# Nanobody mutations against a Cupin 2 conserved barrel domain-containing protein

The target, a Cupin 2 conserved barrel domain-containing protein from Actinomycetes: MDKKSLTAAARQQLKLAASATSGRSSQTLYGGHTHSLRQTLIALTAGQSLAEHETHGEATLQVLTGTLILICGTNEWKGSPGDLLVIPSARHSVKAIDDAVFLLTVAK

The starting nanobody binder, numbered sequentially along its chain: QVQLVETGGGLVQPGGSLRLSCAASLFFFFAFDMGWARQVPGKGLEWVSRISFRGNPTYQDSVKGRFTISRDNAKSTVYLQMNSLKPEDTAVYYCAKEIVRTARPSYLWGQGTQVTVSS

Predicted starting complex, target first:
Amino acid sequence: MDKKSLTAAARQQLKLAASATSGRSSQTLYGGHTHSLRQTLIALTAGQSLAEHETHGEATLQVLTGTLILICGTNEWKGSPGDLLVIPSARHSVKAIDDAVFLLTVAK
Amino acid sequence: QVQLVETGGGLVQPGGSLRLSCAASLFFFFAFDMGWARQVPGKGLEWVSRISFRGNPTYQDSVKGRFTISRDNAKSTVYLQMNSLKPEDTAVYYCAKEIVRTARPSYLWGQGTQVTVSS
Repeated sequence: MDKKSLTAAARQQLKLAASATSGRSSQTLYGGHTHSLRQTLIALTAGQSLAEHETHGEATLQVLTGTLILICGTNEWKGSPGDLLVIPSARHSVKAIDDAVFLLTVAK
Repeated sequence: QVQLVETGGGLVQPGGSLRLSCAASLFFFFAFDMGWARQVPGKGLEWVSRISFRGNPTYQDSVKGRFTISRDNAKSTVYLQMNSLKPEDTAVYYCAKEIVRTARPSYLWGQGTQVTVSS
């Protein structure tokens, strides 16, 4: 049985991000080339960002801890813990306001 | 859509003071680093000051102690208080907003405001 505590994983990913030179860390929790679904846990220390990325297919961003801004073109969305952001099928970037962890879900 | 409007420029004598304002709109102002750059006649664009989204300022060496950058998140405005102005501070001053689209830092610029320091 595969079970993962998102609470525990988020704390661990923040520790990894804090010790990383980039201030970022990630862990794929579910997925692989044989799966339609991919779920990646991403941690950013405050002020860090993910540069613009493109996802092919449907994607969501679930904020687990901290506060962030999702940016797509000229549009911006603020995310707080417990928020689910539906990502448009376009290039997007993320900036952390606080030390933040989010779960990125992509369905190919 | 993002708008940055600079005001407060003008003509001032050496030793004088000016306060520049940059009114920002159509983005989450509190979330982004902001700054001021200037275009000195005959030279390229140079950084003057930056302020992080948390309010931590940095300055180029030539303006330290004379210029103060600040931000008011409630008014979505960044300021540059310029004291002890010198003729070499004559430039067009541009407000800057951080863009996070690429891994390399880049900025969106306003239209600029002229500052002239002359006797």

The structures and effects described here are predictions from a structural model, unverified by experiment.

## Val100 to Lys

According to the prediction, Val100 to Lys makes the binder far worse at holding the target. Val100, in CDR3, rests against target Ile71, and with lysine the model finds no reliable pose. A long, charged side chain probably suits this hydrophobic contact poorly. The starting design remains the baseline.

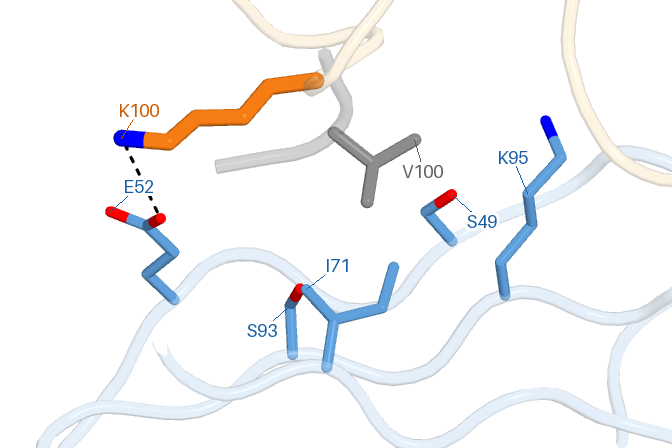
Val100 to Lys, with the old side chain gray, the new one orange, and target residues including Ile71 and Lys95 blue. Throughout, dashed lines are the polar contacts of just the one model drawn; the text goes by what most predictions agree on, which may be fewer bonds.

## Phe53 to Tyr and Arg101 to Gly

Were the binder to take on Phe53 to Tyr and Arg101 to Gly, the expected result would be improved binding. In CDR2, Tyr53 keeps the ring's packing against target Gly47 and Ile97, hydrogen bonds to both backbones and reaches target Lys95. Binder Arg54 also gains a bond to the Ile97 backbone. In CDR3, Gly101 gives up a salt bridge, packing and a backbone bond with target Glu52. The new bonds may outweigh those losses, though neither mutation is isolated here. Both enter the baseline.

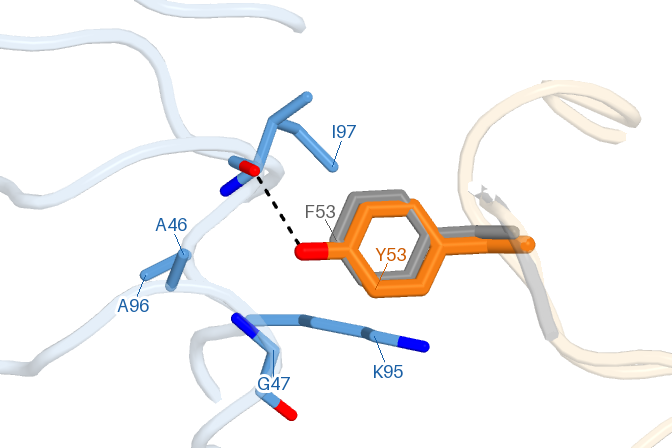
Phe53 to Tyr beside target Gly47, Lys95 and Ile97.

## Tyr53 to Leu

Tyr53 to Leu has a strongly unfavorable predicted effect on binding. The mutant cannot be placed on the target with confidence. Leucine lacks both the flat ring and the hydroxyl, which suggests that hydrophobicity alone is insufficient beside target Gly47 and Ile97. Tyr53 stays.

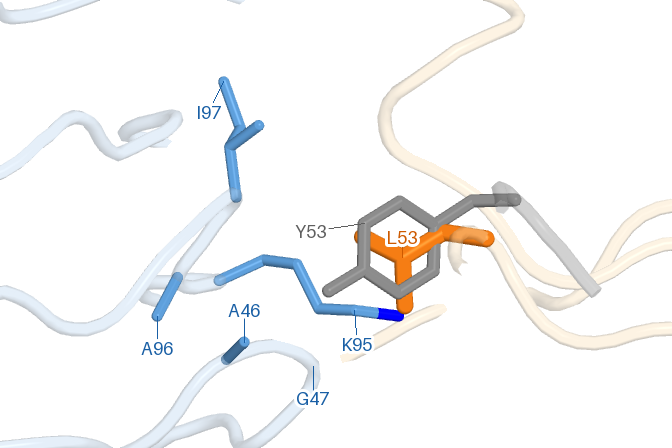
Tyr53 to Leu beside target Gly47, Lys95 and Ile97.

## Phe30 to Trp and Gly101 to Arg

In simulations of the complex, the mutant with Phe30 to Trp and Gly101 to Arg is predicted to bind more favorably than the baseline. Phe30, in CDR1, only grazes target Lys78 and Ile97, whereas the larger tryptophan lies against both and against Ile69. Arg101 recovers its contacts with target Glu52. Elsewhere, binder Glu98 gains packing with target Lys95, and binder Phe28 leaves target Lys78. Both mutations carry forward.

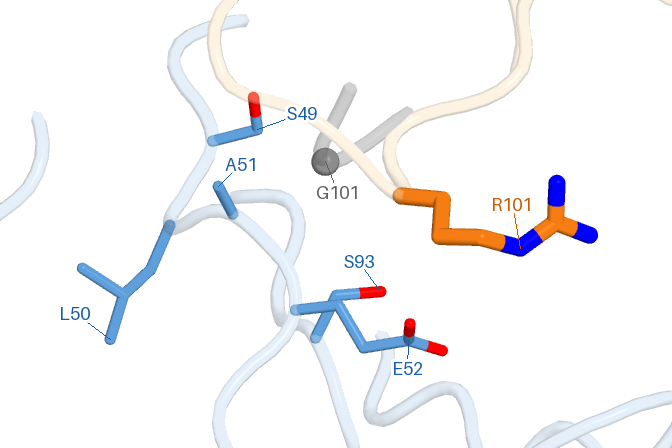
Gly101 to Arg near target Ala51, Glu52 and Ser93.

## Phe32 to Pro

Phe32 to Pro is predicted to make the binder much worse at holding the target. The CDR1 phenylalanine contacts target Ile71, Glu76 and Lys95, while the mutant has no dependable pose. Proline removes the aromatic ring and restricts the backbone, and either could disrupt the loop. The baseline stands.

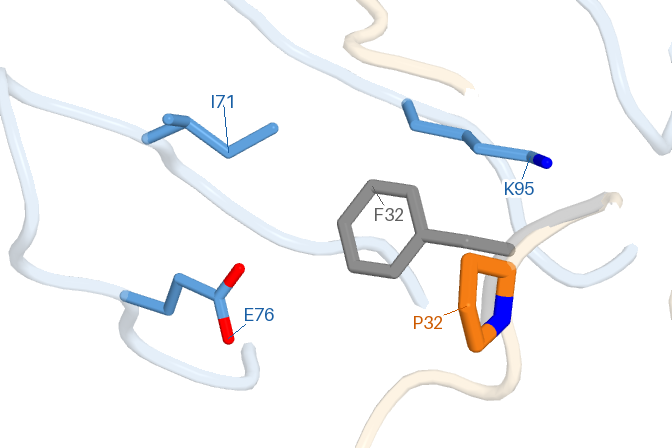
Phe32 to Pro, overlaid on the baseline pose, with target Ile71, Glu76 and Lys95.

## Arg101 to Gly

Were the binder to adopt Arg101 to Gly alone, predicted binding would be about the same. Glycine loses the salt bridge and packing with target Glu52 but here retains the backbone hydrogen bond. Binder Glu98 also stops packing against target Lys95. The arginine side chain thus seems dispensable, pointing to Trp30 as the source of the preceding gain. The baseline keeps Arg101.

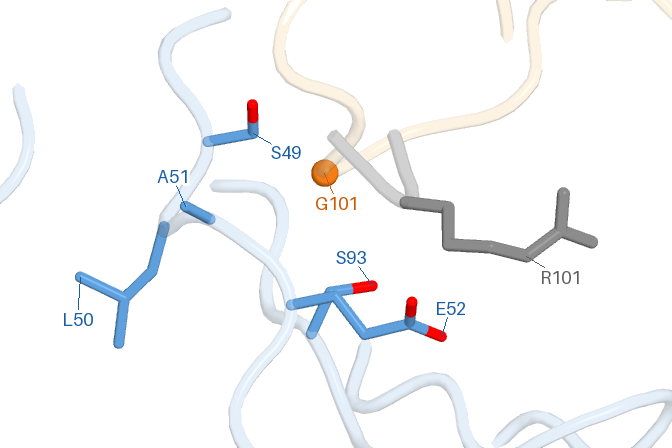
Arg101 to Gly near target Ala51, Glu52 and Ser93.

## Ala31 to Ser and Arg101 to Gln

For Ala31 to Ser with Arg101 to Gln, the computed effect on binding is highly unfavorable. In the baseline, CDR1 Ala31 touches target Ile69 and bonds through its backbone to target Lys95; the mutant yields no trustworthy complex. A hydroxyl beside isoleucine may be costly, but glutamine could also be responsible. Neither is kept.

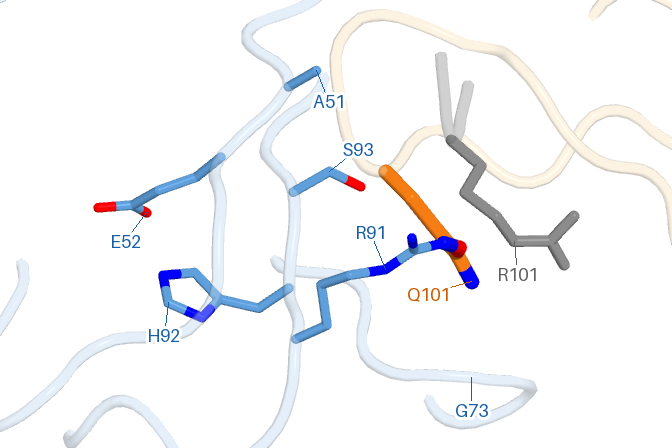
Arg101 to Gln with target Glu52, Arg91, His92 and Ser93.

## Phe28 to Trp and Ala103 to Ile

In simulations, the mutant combining Phe28 to Trp and Ala103 to Ile is predicted to bind far less favorably than the baseline. CDR1 Phe28 nestles against target Ile69, Glu76 and Trp77, while CDR3 Ala103 merely brushes target Ala51. With both enlarged, no convincing pose emerges, possibly through crowding. Both are dropped.

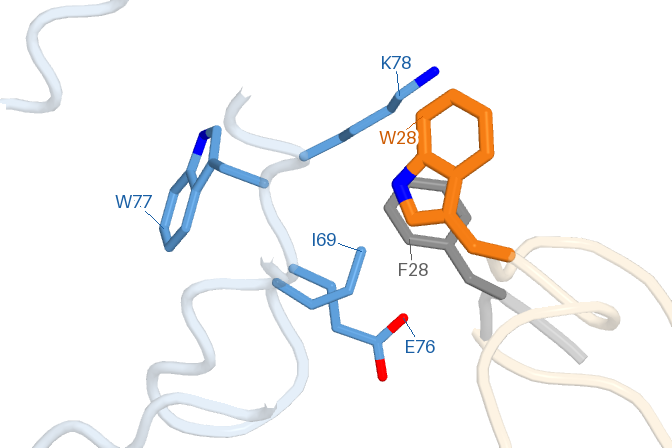
Phe28 to Trp with target Ile69, Glu76, Trp77 and Lys78.

## Phe32 to His

According to the prediction, Phe32 to His makes the binder better at holding the target. Histidine trades packing against target Ile71, Glu76 and Lys95 for a hydrogen bond to Glu76, and binder Glu98 loses its packing with Lys95. A ring that can donate a hydrogen bond plausibly suits the acidic neighbor better than a nonpolar one. His32 joins the baseline.

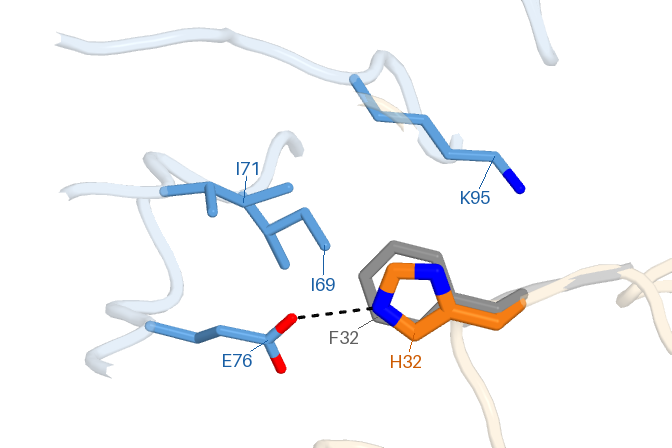
Phe32 to His among target Ile69, Ile71, Glu76 and Lys95.

## Arg54 to His

Were the binder to take on Arg54 to His, the modelled result would be a large loss of binding. CDR2 Arg54 forms a salt bridge with target Asp98 and a hydrogen bond to the target Ile97 backbone. Histidine scarcely reaches Ile97 and makes neither, probably because it is shorter and mostly uncharged. Arg54 stays.

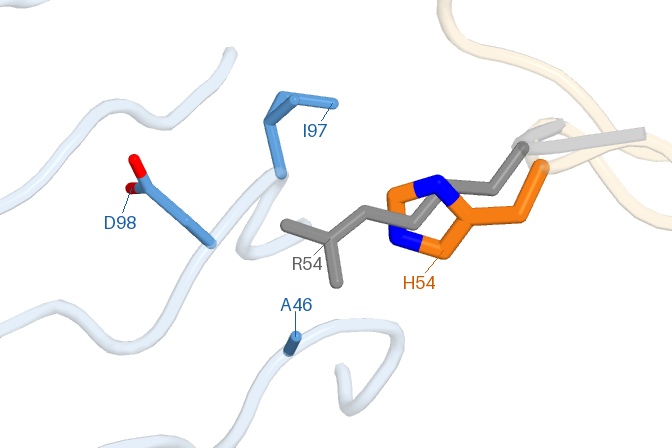
Arg54 to His near target Ala46, Ile97 and Asp98.

## Phe28 to Trp

Phe28 to Trp on its own has a strongly unfavorable predicted effect on binding. Again the model cannot settle on a pose, so tryptophan is enough to cause this without Ile103. The site formed by target Ile69, Glu76 and Trp77 may be too tight for the larger ring. Phe28 is retained.

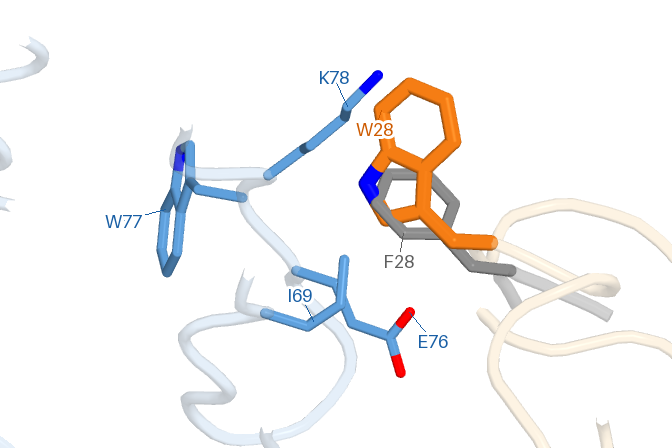
Phe28 to Trp beside target Ile69, Glu76, Trp77 and Lys78.

## Asp33 to Glu and Arg101 to Tyr

In the simulated complex, the mutant with Asp33 to Glu and Arg101 to Tyr is predicted to bind less favorably than the baseline. Glu33, in CDR1, keeps the charge yet loses the salt bridge to target Lys95, suggesting that length matters. Tyr101 leans on target Glu52 without the backbone bond, and binder Ala31 parts from target Ile69. Either mutation could account for the decline, and neither carries forward.

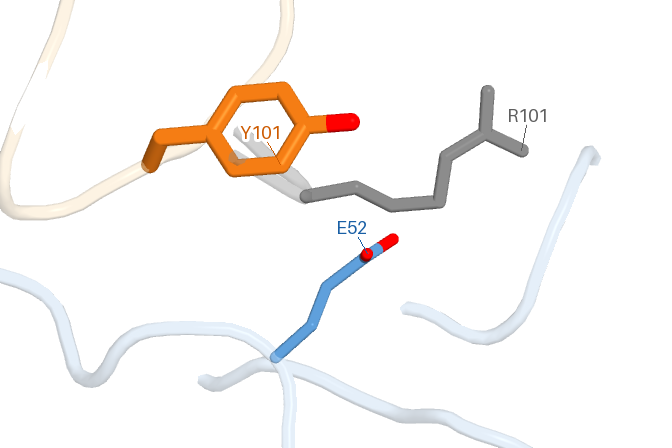
Arg101 to Tyr beside target Glu52, with the old binder overlaid on the new pose.

## Ala31 to Glu and Arg54 to Lys

The prediction is that Ala31 to Glu and Arg54 to Lys together make the binder far worse at holding the target. No reliable pose is available to explain why. Glutamate would put a charge beside target Ile69, and lysine may fail to span target Ile97 and Asp98 as arginine does. The baseline is unchanged.

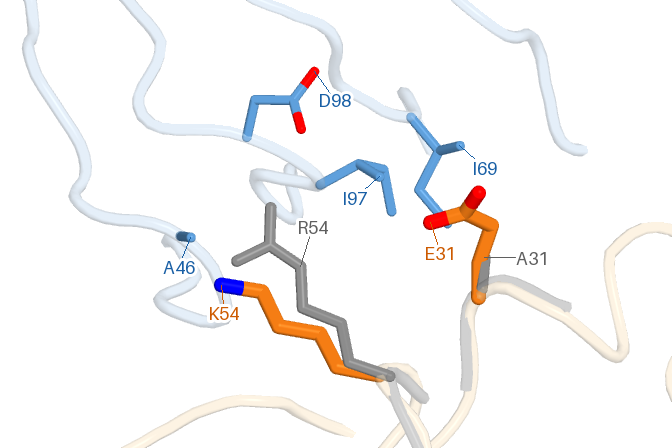
Ala31 to Glu and Arg54 to Lys, overlaid on the baseline pose, with target Ile69, Ile97 and Asp98.

## Phe27 to Met and Phe28 to Leu

Were the binder to adopt Phe27 to Met and Phe28 to Leu in CDR1, binding would be expected to weaken. Leu28 still meets target Ile69 and Glu76 but loses Trp77 and the backbone bond to Glu76. New packing by binder Met27, Val2 and His32, against target Asn75, Thr74 and Glu76 respectively, apparently does not compensate. Both phenylalanines stay.

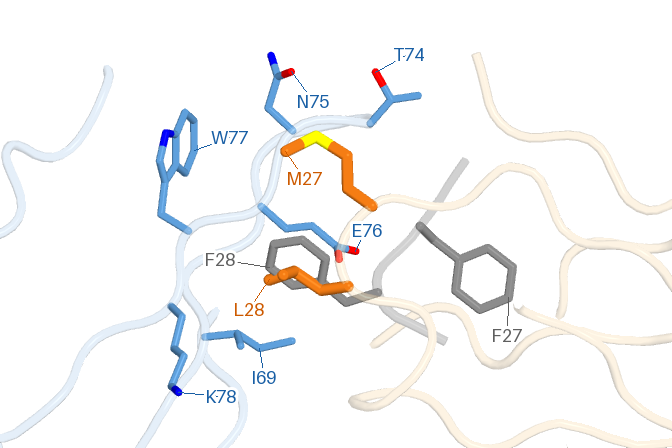
Phe27 to Met and Phe28 to Leu with target Ile69, Asn75, Glu76 and Trp77.

## Tyr53 to Phe and Ala103 to Pro

For Tyr53 to Phe with Ala103 to Pro, the predicted effect on binding is unfavorable. Phe53 preserves the packing but, lacking a hydroxyl, loses the bonds to target Gly47 and Ile97. Pro103 makes no lasting contact, binder Thr102 meets target Ala51, and binder Arg101 swaps its backbone bond and packing with target Glu52 for a salt bridge. The cost could lie in either loop, and neither mutation is kept.

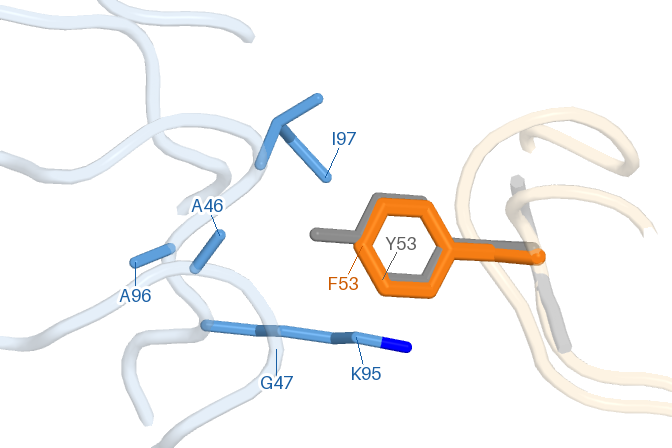
Tyr53 to Phe beside target Gly47, Lys95 and Ile97.

## Arg101 to Gly

In simulations, the Arg101 to Gly mutant, now carrying His32, is predicted to bind more favorably than the baseline. Here arginine already lacks its salt bridge to target Glu52, so glycine sacrifices only packing and keeps the backbone bond. That may be why a previously neutral mutation helps, although no new contact explains the gain. Gly101 enters the baseline.

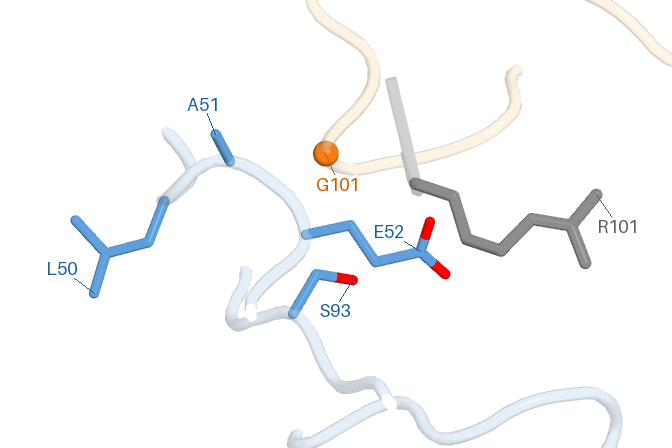
Arg101 to Gly near target Leu50, Ala51, Glu52 and Ser93.

## Gly101 to Tyr

According to the prediction, Gly101 to Tyr makes the binder worse at holding the target. As before, tyrosine rests against target Glu52 without the backbone hydrogen bond, suggesting that ring packing is a poor substitute for it. Gly101 stays.

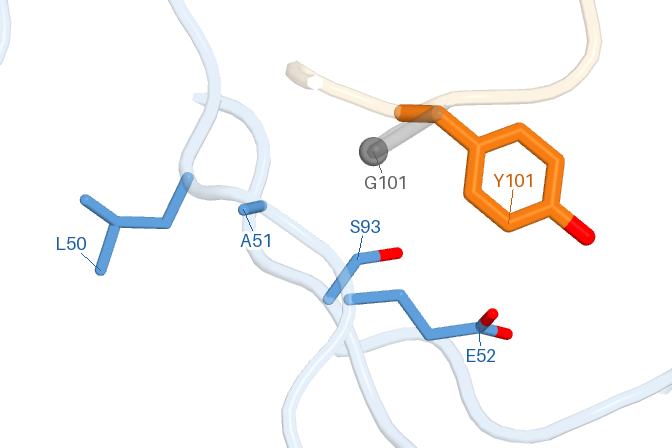
Gly101 to Tyr near target Leu50, Ala51, Glu52 and Ser93.

## The resulting design and what the target favors

The best design carries Phe30 to Trp, Phe32 to His, Phe53 to Tyr and Arg101 to Gly, and its predicted binding is far better than that of the starting design.

Its sequence: QVQLVETGGGLVQPGGSLRLSCAASLFFFWAHDMGWARQVPGKGLEWVSRISYRGNPTYQDSVKGRFTISRDNAKSTVYLQMNSLKPEDTAVYYCAKEIVGTARPSYLWGQGTQVTVSS

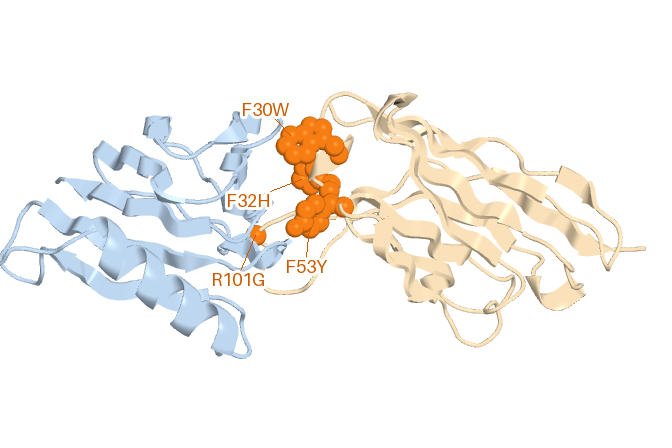
The final complex, with the target pale blue, the binder pale orange and side chains that differ from the start as orange spheres.

In the binder's CDR1, the predictions favor phenylalanine at 28 against target Ile69, Glu76 and Trp77, tryptophan at 30 across Lys78 and Ile97, a small alanine at 31, and histidine at 32 bonded to Glu76. In CDR2, they favor Tyr53 and Arg54, which hydrogen bond to the target backbone, with the arginine also pairing with target Asp98. Binder Asp33 and Glu98 supply negative charges for target Lys95. In CDR3, the preference is for nonpolar Val100 against target Ile71 and for Gly101, whose backbone bonds to target Glu52.

The predictions argue against tryptophan at binder position 28, proline at 32, leucine at 53, histidine at 54, lysine at 100 and tyrosine at 101. Polar residues at 31, leucine at 28 and a longer acid at 33 also look risky, though each is seen only alongside another mutation.